# Mutating a minibinder against a phosphopantetheine-binding protein

The target is a phosphopantetheine-binding protein from Gammaproteobacteria.

Target sequence: LTSVVDRSESDQPQNPAEEILFEILNRLFTNMPIKLDSDFFDDLGGHSLLAAVLISNLRVHTEYSHLTIQNLYQARRVGAIAALM

Starting minibinder sequence: SKKEQLKEIAEDMIEAFKFEMKDLPEAVEEFKNLVYALFDKVPDDVESVEEIQKFFSKVVDVKEKVEKKYNQ

Here is the predicted structure of the unmutated complex.
Amino acid sequence: LTSVVDRSESDQPQNPAEEILFEILNRLFTNMPIKLDSDFFDDLGGHSLLAAVLISNLRVHTEYSHLTIQNLYQARRVGAIAALM
Amino acid sequence: SKKEQLKEIAEDMIEAFKFEMKDLPEAVEEFKNLVYALFDKVPDDVESVEEIQKFFSKVVDVKEKVEKKYNQ
Repeated sequence: LTSVVDRSESDQPQNPAEEILFEILNRLFTNMPIKLDSDFFDDLGGHSLLAAVLISNLRVHTEYSHLTIQNLYQARRVGAIAALM
Repeated sequence: SKKEQLKEIAEDMIEAFKFEMKDLPEAVEEFKNLVYALFDKVPDDVESVEEIQKFFSKVVDVKEKVEKKYNQ
């Protein structure tokens, strides 16, 4: 039986899509804490040029090529972006 | 081709700029026109990292100029 798990798991990737997203975000935002509840814009300092770069990096993986700029601006939070992936 | 990939990124930058400048359609139109003008100067056979970085550096400059012009 597993022990009671700390609910701070929102601070770490839980699946392959989240892992890829965190990898890209760590390259874009060095020395920044990346959390699932981080706002790409307000918390990480993202803007239109970085949004385009993020989408471009995700499109390297064909399974994520459907993600759009509109999706990013509507979802905003890292975990919500990953859920659309 | 790398030029086609750059076009997709440039169009994403324009779309993202539209979301940021929602109430300033004149600024968005100016940014779009300037970005496409920059893109048209990129060689069709572009391959070098240096040429690609040069394009993005110019887009950054244009974005800052348009933002300053429209008091952003």

Every structure and outcome here is a computed prediction, and none is measured.

## Variant 1: E20D

E20D ranks far lower than the starting design, which remains the baseline. Glu20, on binder helix 1, lies against target Ser48 and Tyr73 and hydrogen-bonds to both, including the serine's backbone. With Asp20, the binder cannot be placed reliably on the target. Aspartate keeps the negative charge but is one methylene shorter, which suggests that reach matters here.

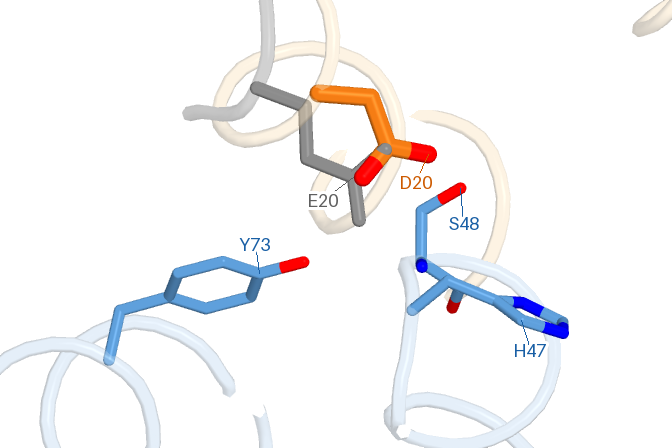
E20D overlaid on the baseline pose, with the old side chain in gray, the new one in orange, and target His47, Ser48 and Tyr73 in blue. Only one of the repeated predictions is pictured each time, with dashes for its possible hydrogen bonds; the text goes by what most predictions agree on, which may be fewer bonds.

## Variant 2: F19Y

F19Y is expected to enhance affinity greatly and becomes the baseline. On binder helix 1, either ring rests against target Ile69, Gln70 and Tyr73, but the tyrosine hydroxyl adds a hydrogen bond to Gln70, a plausible source of the gain.

The wider interface also shifts. Binder Ile9 now meets target Ala52, and binder Phe56 meets target Leu49. Meanwhile, binder Met13 and Ala16 lose their contacts with target Ala52 and Ile69, respectively, and binder Glu20 gives up its hydrogen bonding to target Ser48.

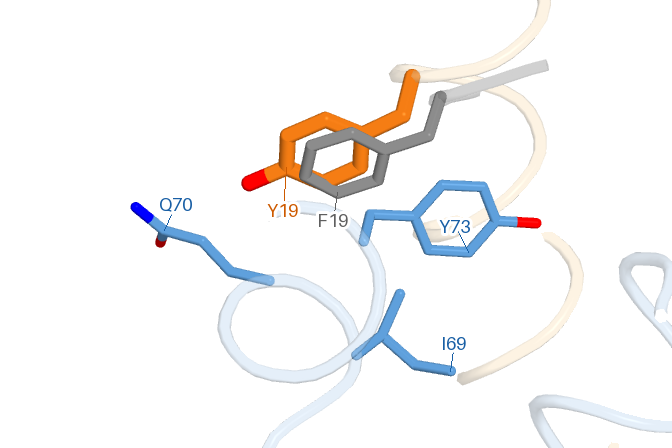
F19Y beside target Ile69, Gln70 and Tyr73.

## Variant 3: E8V/A16M/Y19D/F56I

E8V/A16M/Y19D/F56I underperforms badly in silico and is dropped. In the baseline, binder Glu8 grazes target Arg59, Ala16 sits against target Ser48 and Tyr73, Tyr19 covers the patch around target Gln70, and Phe56 reaches target Leu49 from helix 3. The variant has no dependable binding geometry. Crowding by methionine and the exchange of an aromatic ring for a short acid are both plausible causes, but neither is isolated.

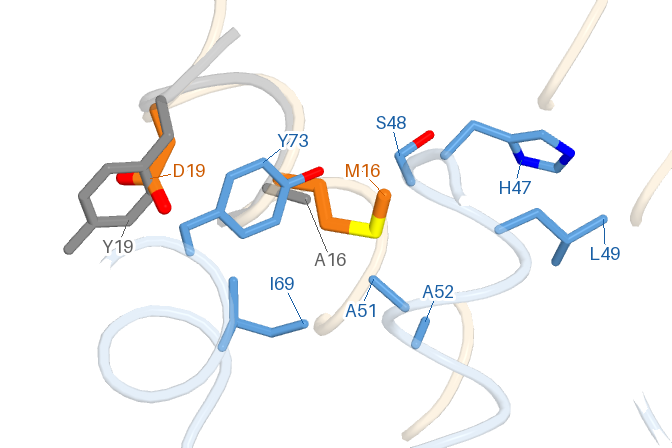
A16M and Y19D overlaid on the baseline pose, near target Ser48, Ala52, Ile69 and Tyr73.

## Variant 4: E8D

E8D ranks lower, so the baseline stands. Glu8, on binder helix 1, only brushes target Arg59, and the shorter Asp8 makes no lasting contact with the target. The hydrogen bond from binder Tyr19 to target Gln70 also disappears, so part of the cost may be indirect.

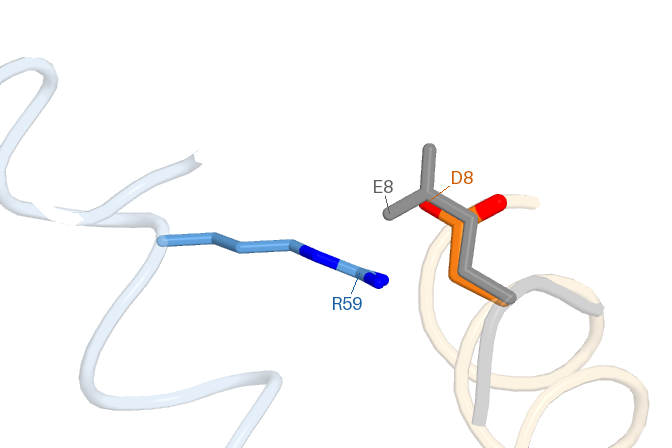
E8D with target Arg59.

## Variant 5: M13H/A16I/E20D/F56Y

M13H/A16I/E20D/F56Y is expected to reduce affinity sharply and is not kept. Before the change, binder Met13 and Phe56 touch target Leu49, Ala16 touches target Ser48 and Tyr73, and Glu20 hydrogen-bonds to that tyrosine. Afterward, the arrangement of the complex is uncertain. E20D is already damaging alone in the starting design, and a bulky Ile16 or a more polar His13 could add to the harm.

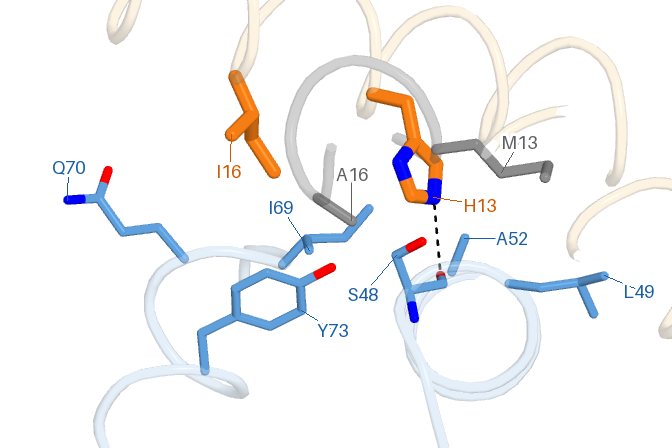
M13H and A16I near target Ser48, Leu49, Ala52, Ile69 and Tyr73.

## Variant 6: I9L

I9L outperforms the baseline in silico and is carried forward with F19Y. On binder helix 1, Ile9 contacts target Ala52 and Ser56, whereas Leu9 contacts Ala52 and Val53. Leucine branches farther from the backbone and generally suits helices better, and its more hydrophobic partners may also help.

Binder Met13 regains target Ala52, and binder Ala16 regains target Ile69. Binder Glu20 switches its hydrogen bonding from target Tyr73 to Ser48. Binder Tyr19 loses its hydrogen bond to target Gln70, so a design can rank well without it.

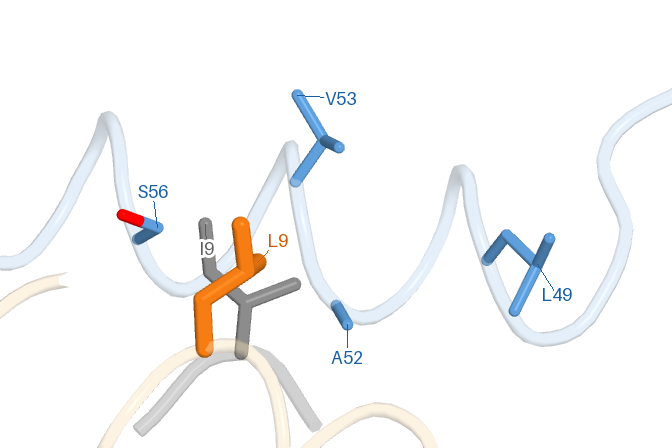
I9L among target Leu49, Ala52, Val53 and Ser56.

## Variant 7: E8M/A16F/E20A/F56I

E8M/A16F/E20A/F56I ranks far lower and is discarded. In the current baseline, binder Glu8 forms a salt bridge with target Arg59 and binder Glu20 hydrogen-bonds to target Ser48, roles that methionine and alanine cannot fill. The binder also gains a large ring at the closely packed position 16 and loses one at position 56, against target Leu49 and Val53. No trustworthy pose emerges, and any of these changes could contribute.

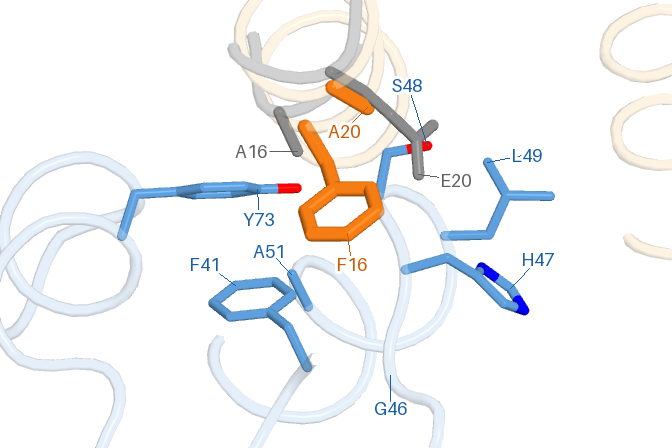
A16F and E20A overlaid on the baseline pose, near target His47, Ser48, Leu49 and Tyr73.

## Variant 8: E8Q/M13I/F17L/Y19L

E8Q/M13I/F17L/Y19L underperforms by a wide margin in silico, leaving the baseline in place. All these mutations lie on binder helix 1. Neutral Gln8 loses the salt bridge to target Arg59, Ile13 still meets target Leu49 and Ala52, and Leu17, like Phe17, only skims target Ser48. Binder Glu20 trades a hydrogen bond to target Ser48 for one to Tyr73.

Binder Leu19 keeps target Ile69, Gln70 and Tyr73 as neighbors, though it may cover them less well than a flat ring. The contacts do not single out a cause.

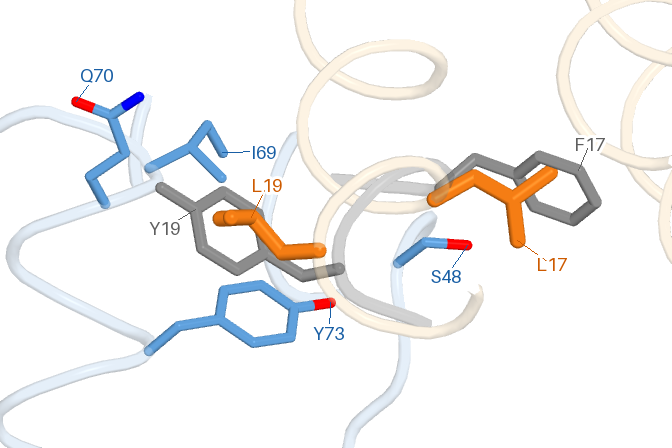
Y19L and F17L with target Ser48, Ile69, Gln70 and Tyr73.

## Variant 9: K63I

K63I is expected to reduce affinity severely and is set aside. Lys63, on binder helix 3, leans against target Leu49, while the Ile63 variant has no reliable placement. Lysine's long, flexible chain can pack against a leucine while leaving its charge in water. Short, branched isoleucine may be unable to copy that fit, despite being more hydrophobic.

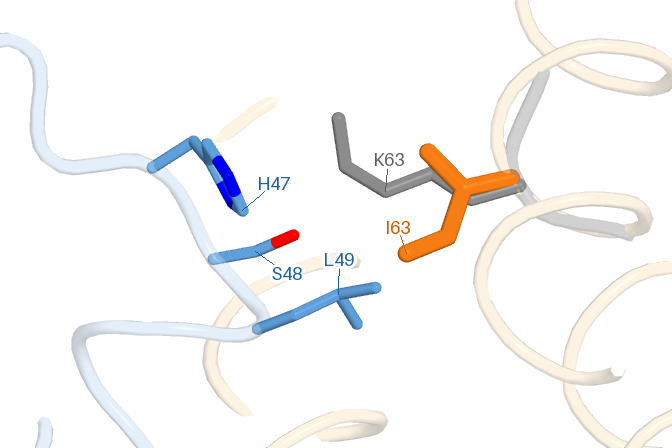
K63I overlaid on the baseline pose, beside target His47, Ser48 and Leu49.

## Variant 10: A16V

A16V ranks far lower, and alanine stays. Binder Ala16 nestles among target Ser48, Ile69 and Tyr73, close enough for its backbone to hydrogen-bond to the tyrosine. With valine, no convincing complex is predicted. The two extra methyl groups probably prevent this close approach, and valine is also less favorable in a helix. Crowding would likewise fit the earlier variants carrying methionine, isoleucine or phenylalanine here.

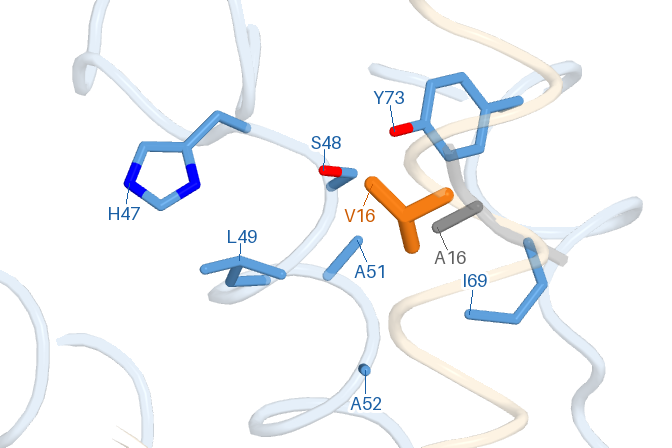
A16V overlaid on the baseline pose, near target Ser48, Ala51, Ala52, Ile69 and Tyr73.

## Variant 11: E8D

E8D, now on the F19Y/I9L baseline, ranks about the same and is not adopted. The salt bridge between binder Glu8 and target Arg59 shrinks to a glancing contact with Asp8, which suggests that the bridge contributes little. The same mutation ranks lower in variant 4, so its effect appears to depend on the surrounding sequence.

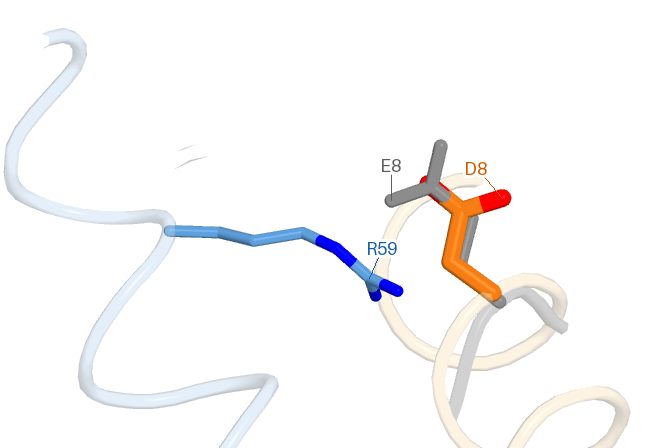
E8D near target Arg59.

## Variant 12: E15L/A16G/V59A/E67V

E15L/A16G/V59A/E67V underperforms heavily in silico and is dropped. On binder helix 1, Leu15 keeps the contact of Glu15 with target Ile69, but Gly16 hardly reaches target Ser48, Ile69 and Tyr73, and the backbone hydrogen bond is gone. On helix 3, Ala59 loses most of the contact of Val59 with target Leu49, while position 67 stays off the interface.

Glycine removes packing surface and tends to loosen helices, so position 16 may also have a lower size limit. The accompanying mutations leave that unproven.

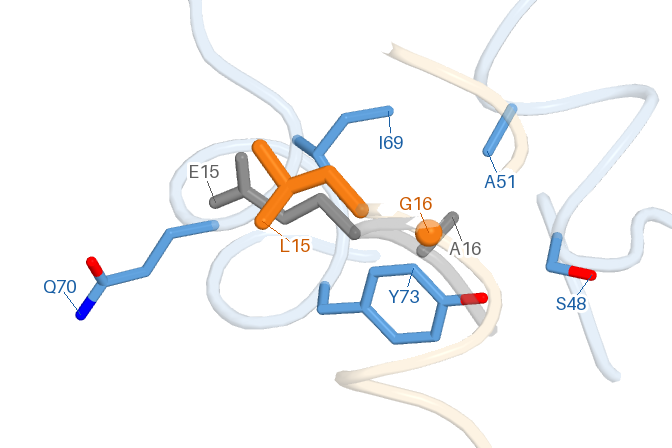
A16G and E15L with target Ser48, Ala51, Ile69, Gln70 and Tyr73.

## Variant 13: D12N

D12N leaves predicted affinity essentially unchanged, and the baseline keeps aspartate. Asp12, on binder helix 1, lies against target Ala52 and Ile69 and forms a salt bridge with Arg59. Asn12 preserves the packing but hydrogen-bonds to target Ser56 instead, and binder Leu9 now touches that serine too. These new contacts may offset the lost charge pair.

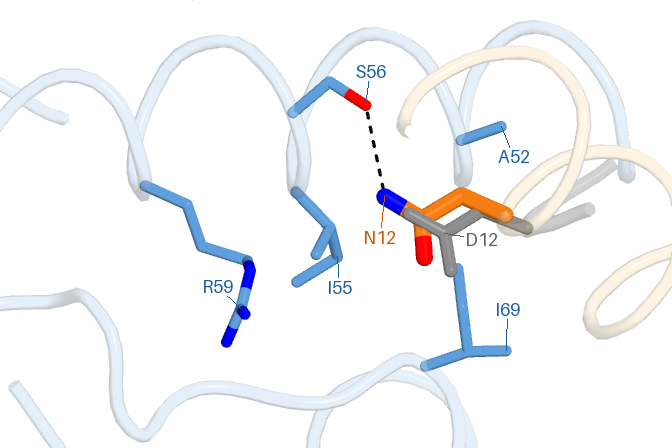
D12N among target Ala52, Ile55, Ser56, Arg59 and Ile69.

## Variant 14: D61K

D61K ranks roughly level with the baseline and is not carried forward. Neither Asp61 nor Lys61, on binder helix 3, has a persistent contact with the target, which probably explains why even a charge reversal is tolerated.

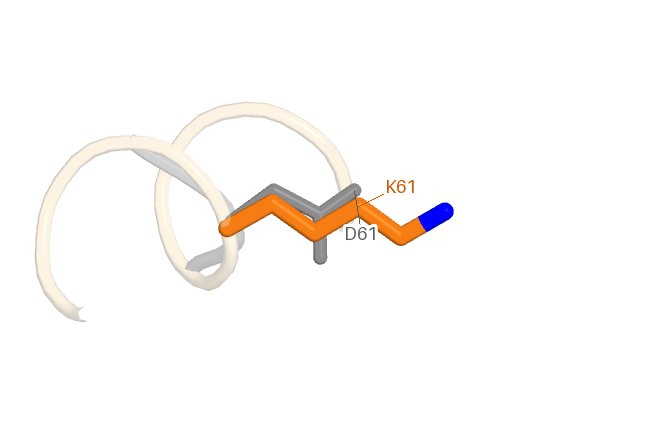
D61K, with no target residue close enough to be drawn.

## Variant 15: E8D/E15I/K18G/F56Y

E8D/E15I/K18G/F56Y is expected to enhance affinity, and the whole set enters the baseline. On binder helix 1, Asp8 exchanges the salt bridge with target Arg59 for a faint contact, Ile15 takes over from glutamate against target Ile69, and position 18 remains out of contact. On helix 3, Tyr56 lies against target Leu49 and Val53, as Phe56 does.

E8D alone is neutral on this baseline, so the gain probably involves the other mutations. Isoleucine offers target Ile69 a more hydrophobic partner, and tyrosine retains a ring while adding a hydroxyl that could face water. No new contact appears, however, and no single mutation can take the credit.

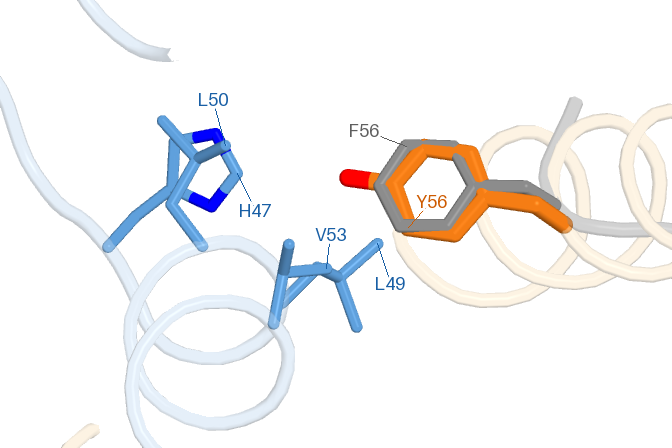
F56Y beside target His47, Leu49, Leu50 and Val53.

## Variant 16: K54E

K54E performs about as well as the baseline in silico and is not retained. Position 54, on binder helix 3, makes no stable target contact as either lysine or glutamate. As at position 61, the sign of the charge seems to matter little.

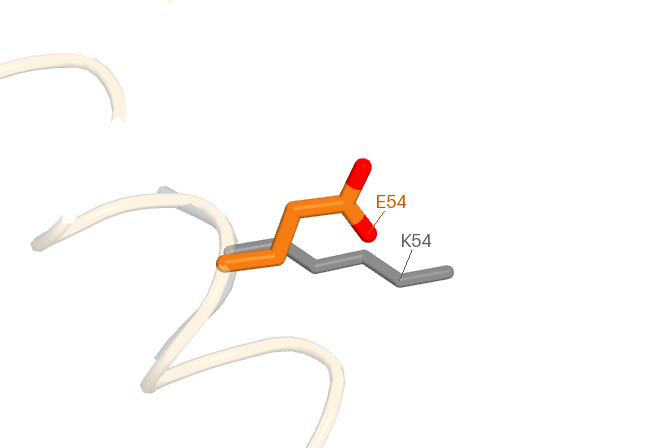
K54E, with no target residue near enough to appear.

## The final design

The best design is variant 15, which carries E8D/I9L/E15I/K18G/F19Y/F56Y. It ranks far higher than the starting design, and its interface is predicted with confidence.

Final sequence: SKKEQLKDLAEDMIIAFGYEMKDLPEAVEEFKNLVYALFDKVPDDVESVEEIQKFYSKVVDVKEKVEKKYNQ

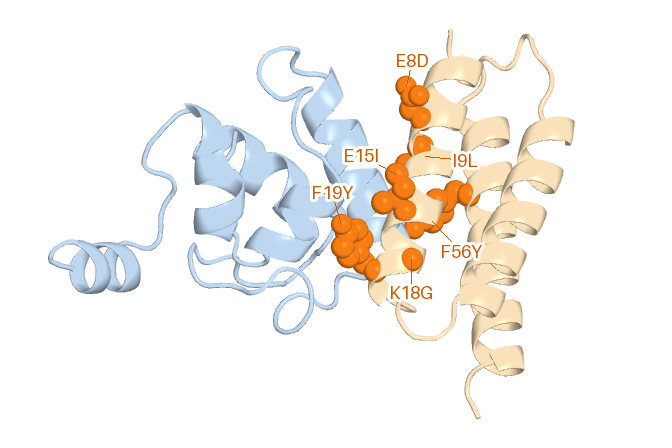
The final complex, with the target in pale blue, the binder in pale orange, and side chains that differ from the start as orange spheres.

## What this target wants from a binder

The predictions favor a closely seated helix 1. Binder position 16 does best as alanine, tucked among target Ser48, Ile69 and Tyr73, and position 20 as glutamate, long enough to hydrogen-bond to target Ser48. Tyrosine is preferred at binder position 19, against target Ile69, Gln70 and Tyr73, and leucine at position 9, against target Ala52 and Val53.

Binder Met13 and Ile15 add hydrophobic packing, though neither is tested alone, and position 12 accepts aspartate or asparagine. From helix 3, binder Tyr56, Val59, Val60 and Lys63 gather around target Leu49.

The predictions argue against enlarging binder Ala16, shortening Glu20 or replacing Lys63 with isoleucine. Glycine at 16 and nonaromatic residues at 19 or 56 also look unfavorable, although that evidence comes only from combined mutations. Either salt bridge to target Arg59 can be lost individually at little predicted cost, and reversing the charge at binder position 54 or 61 brings no predicted gain.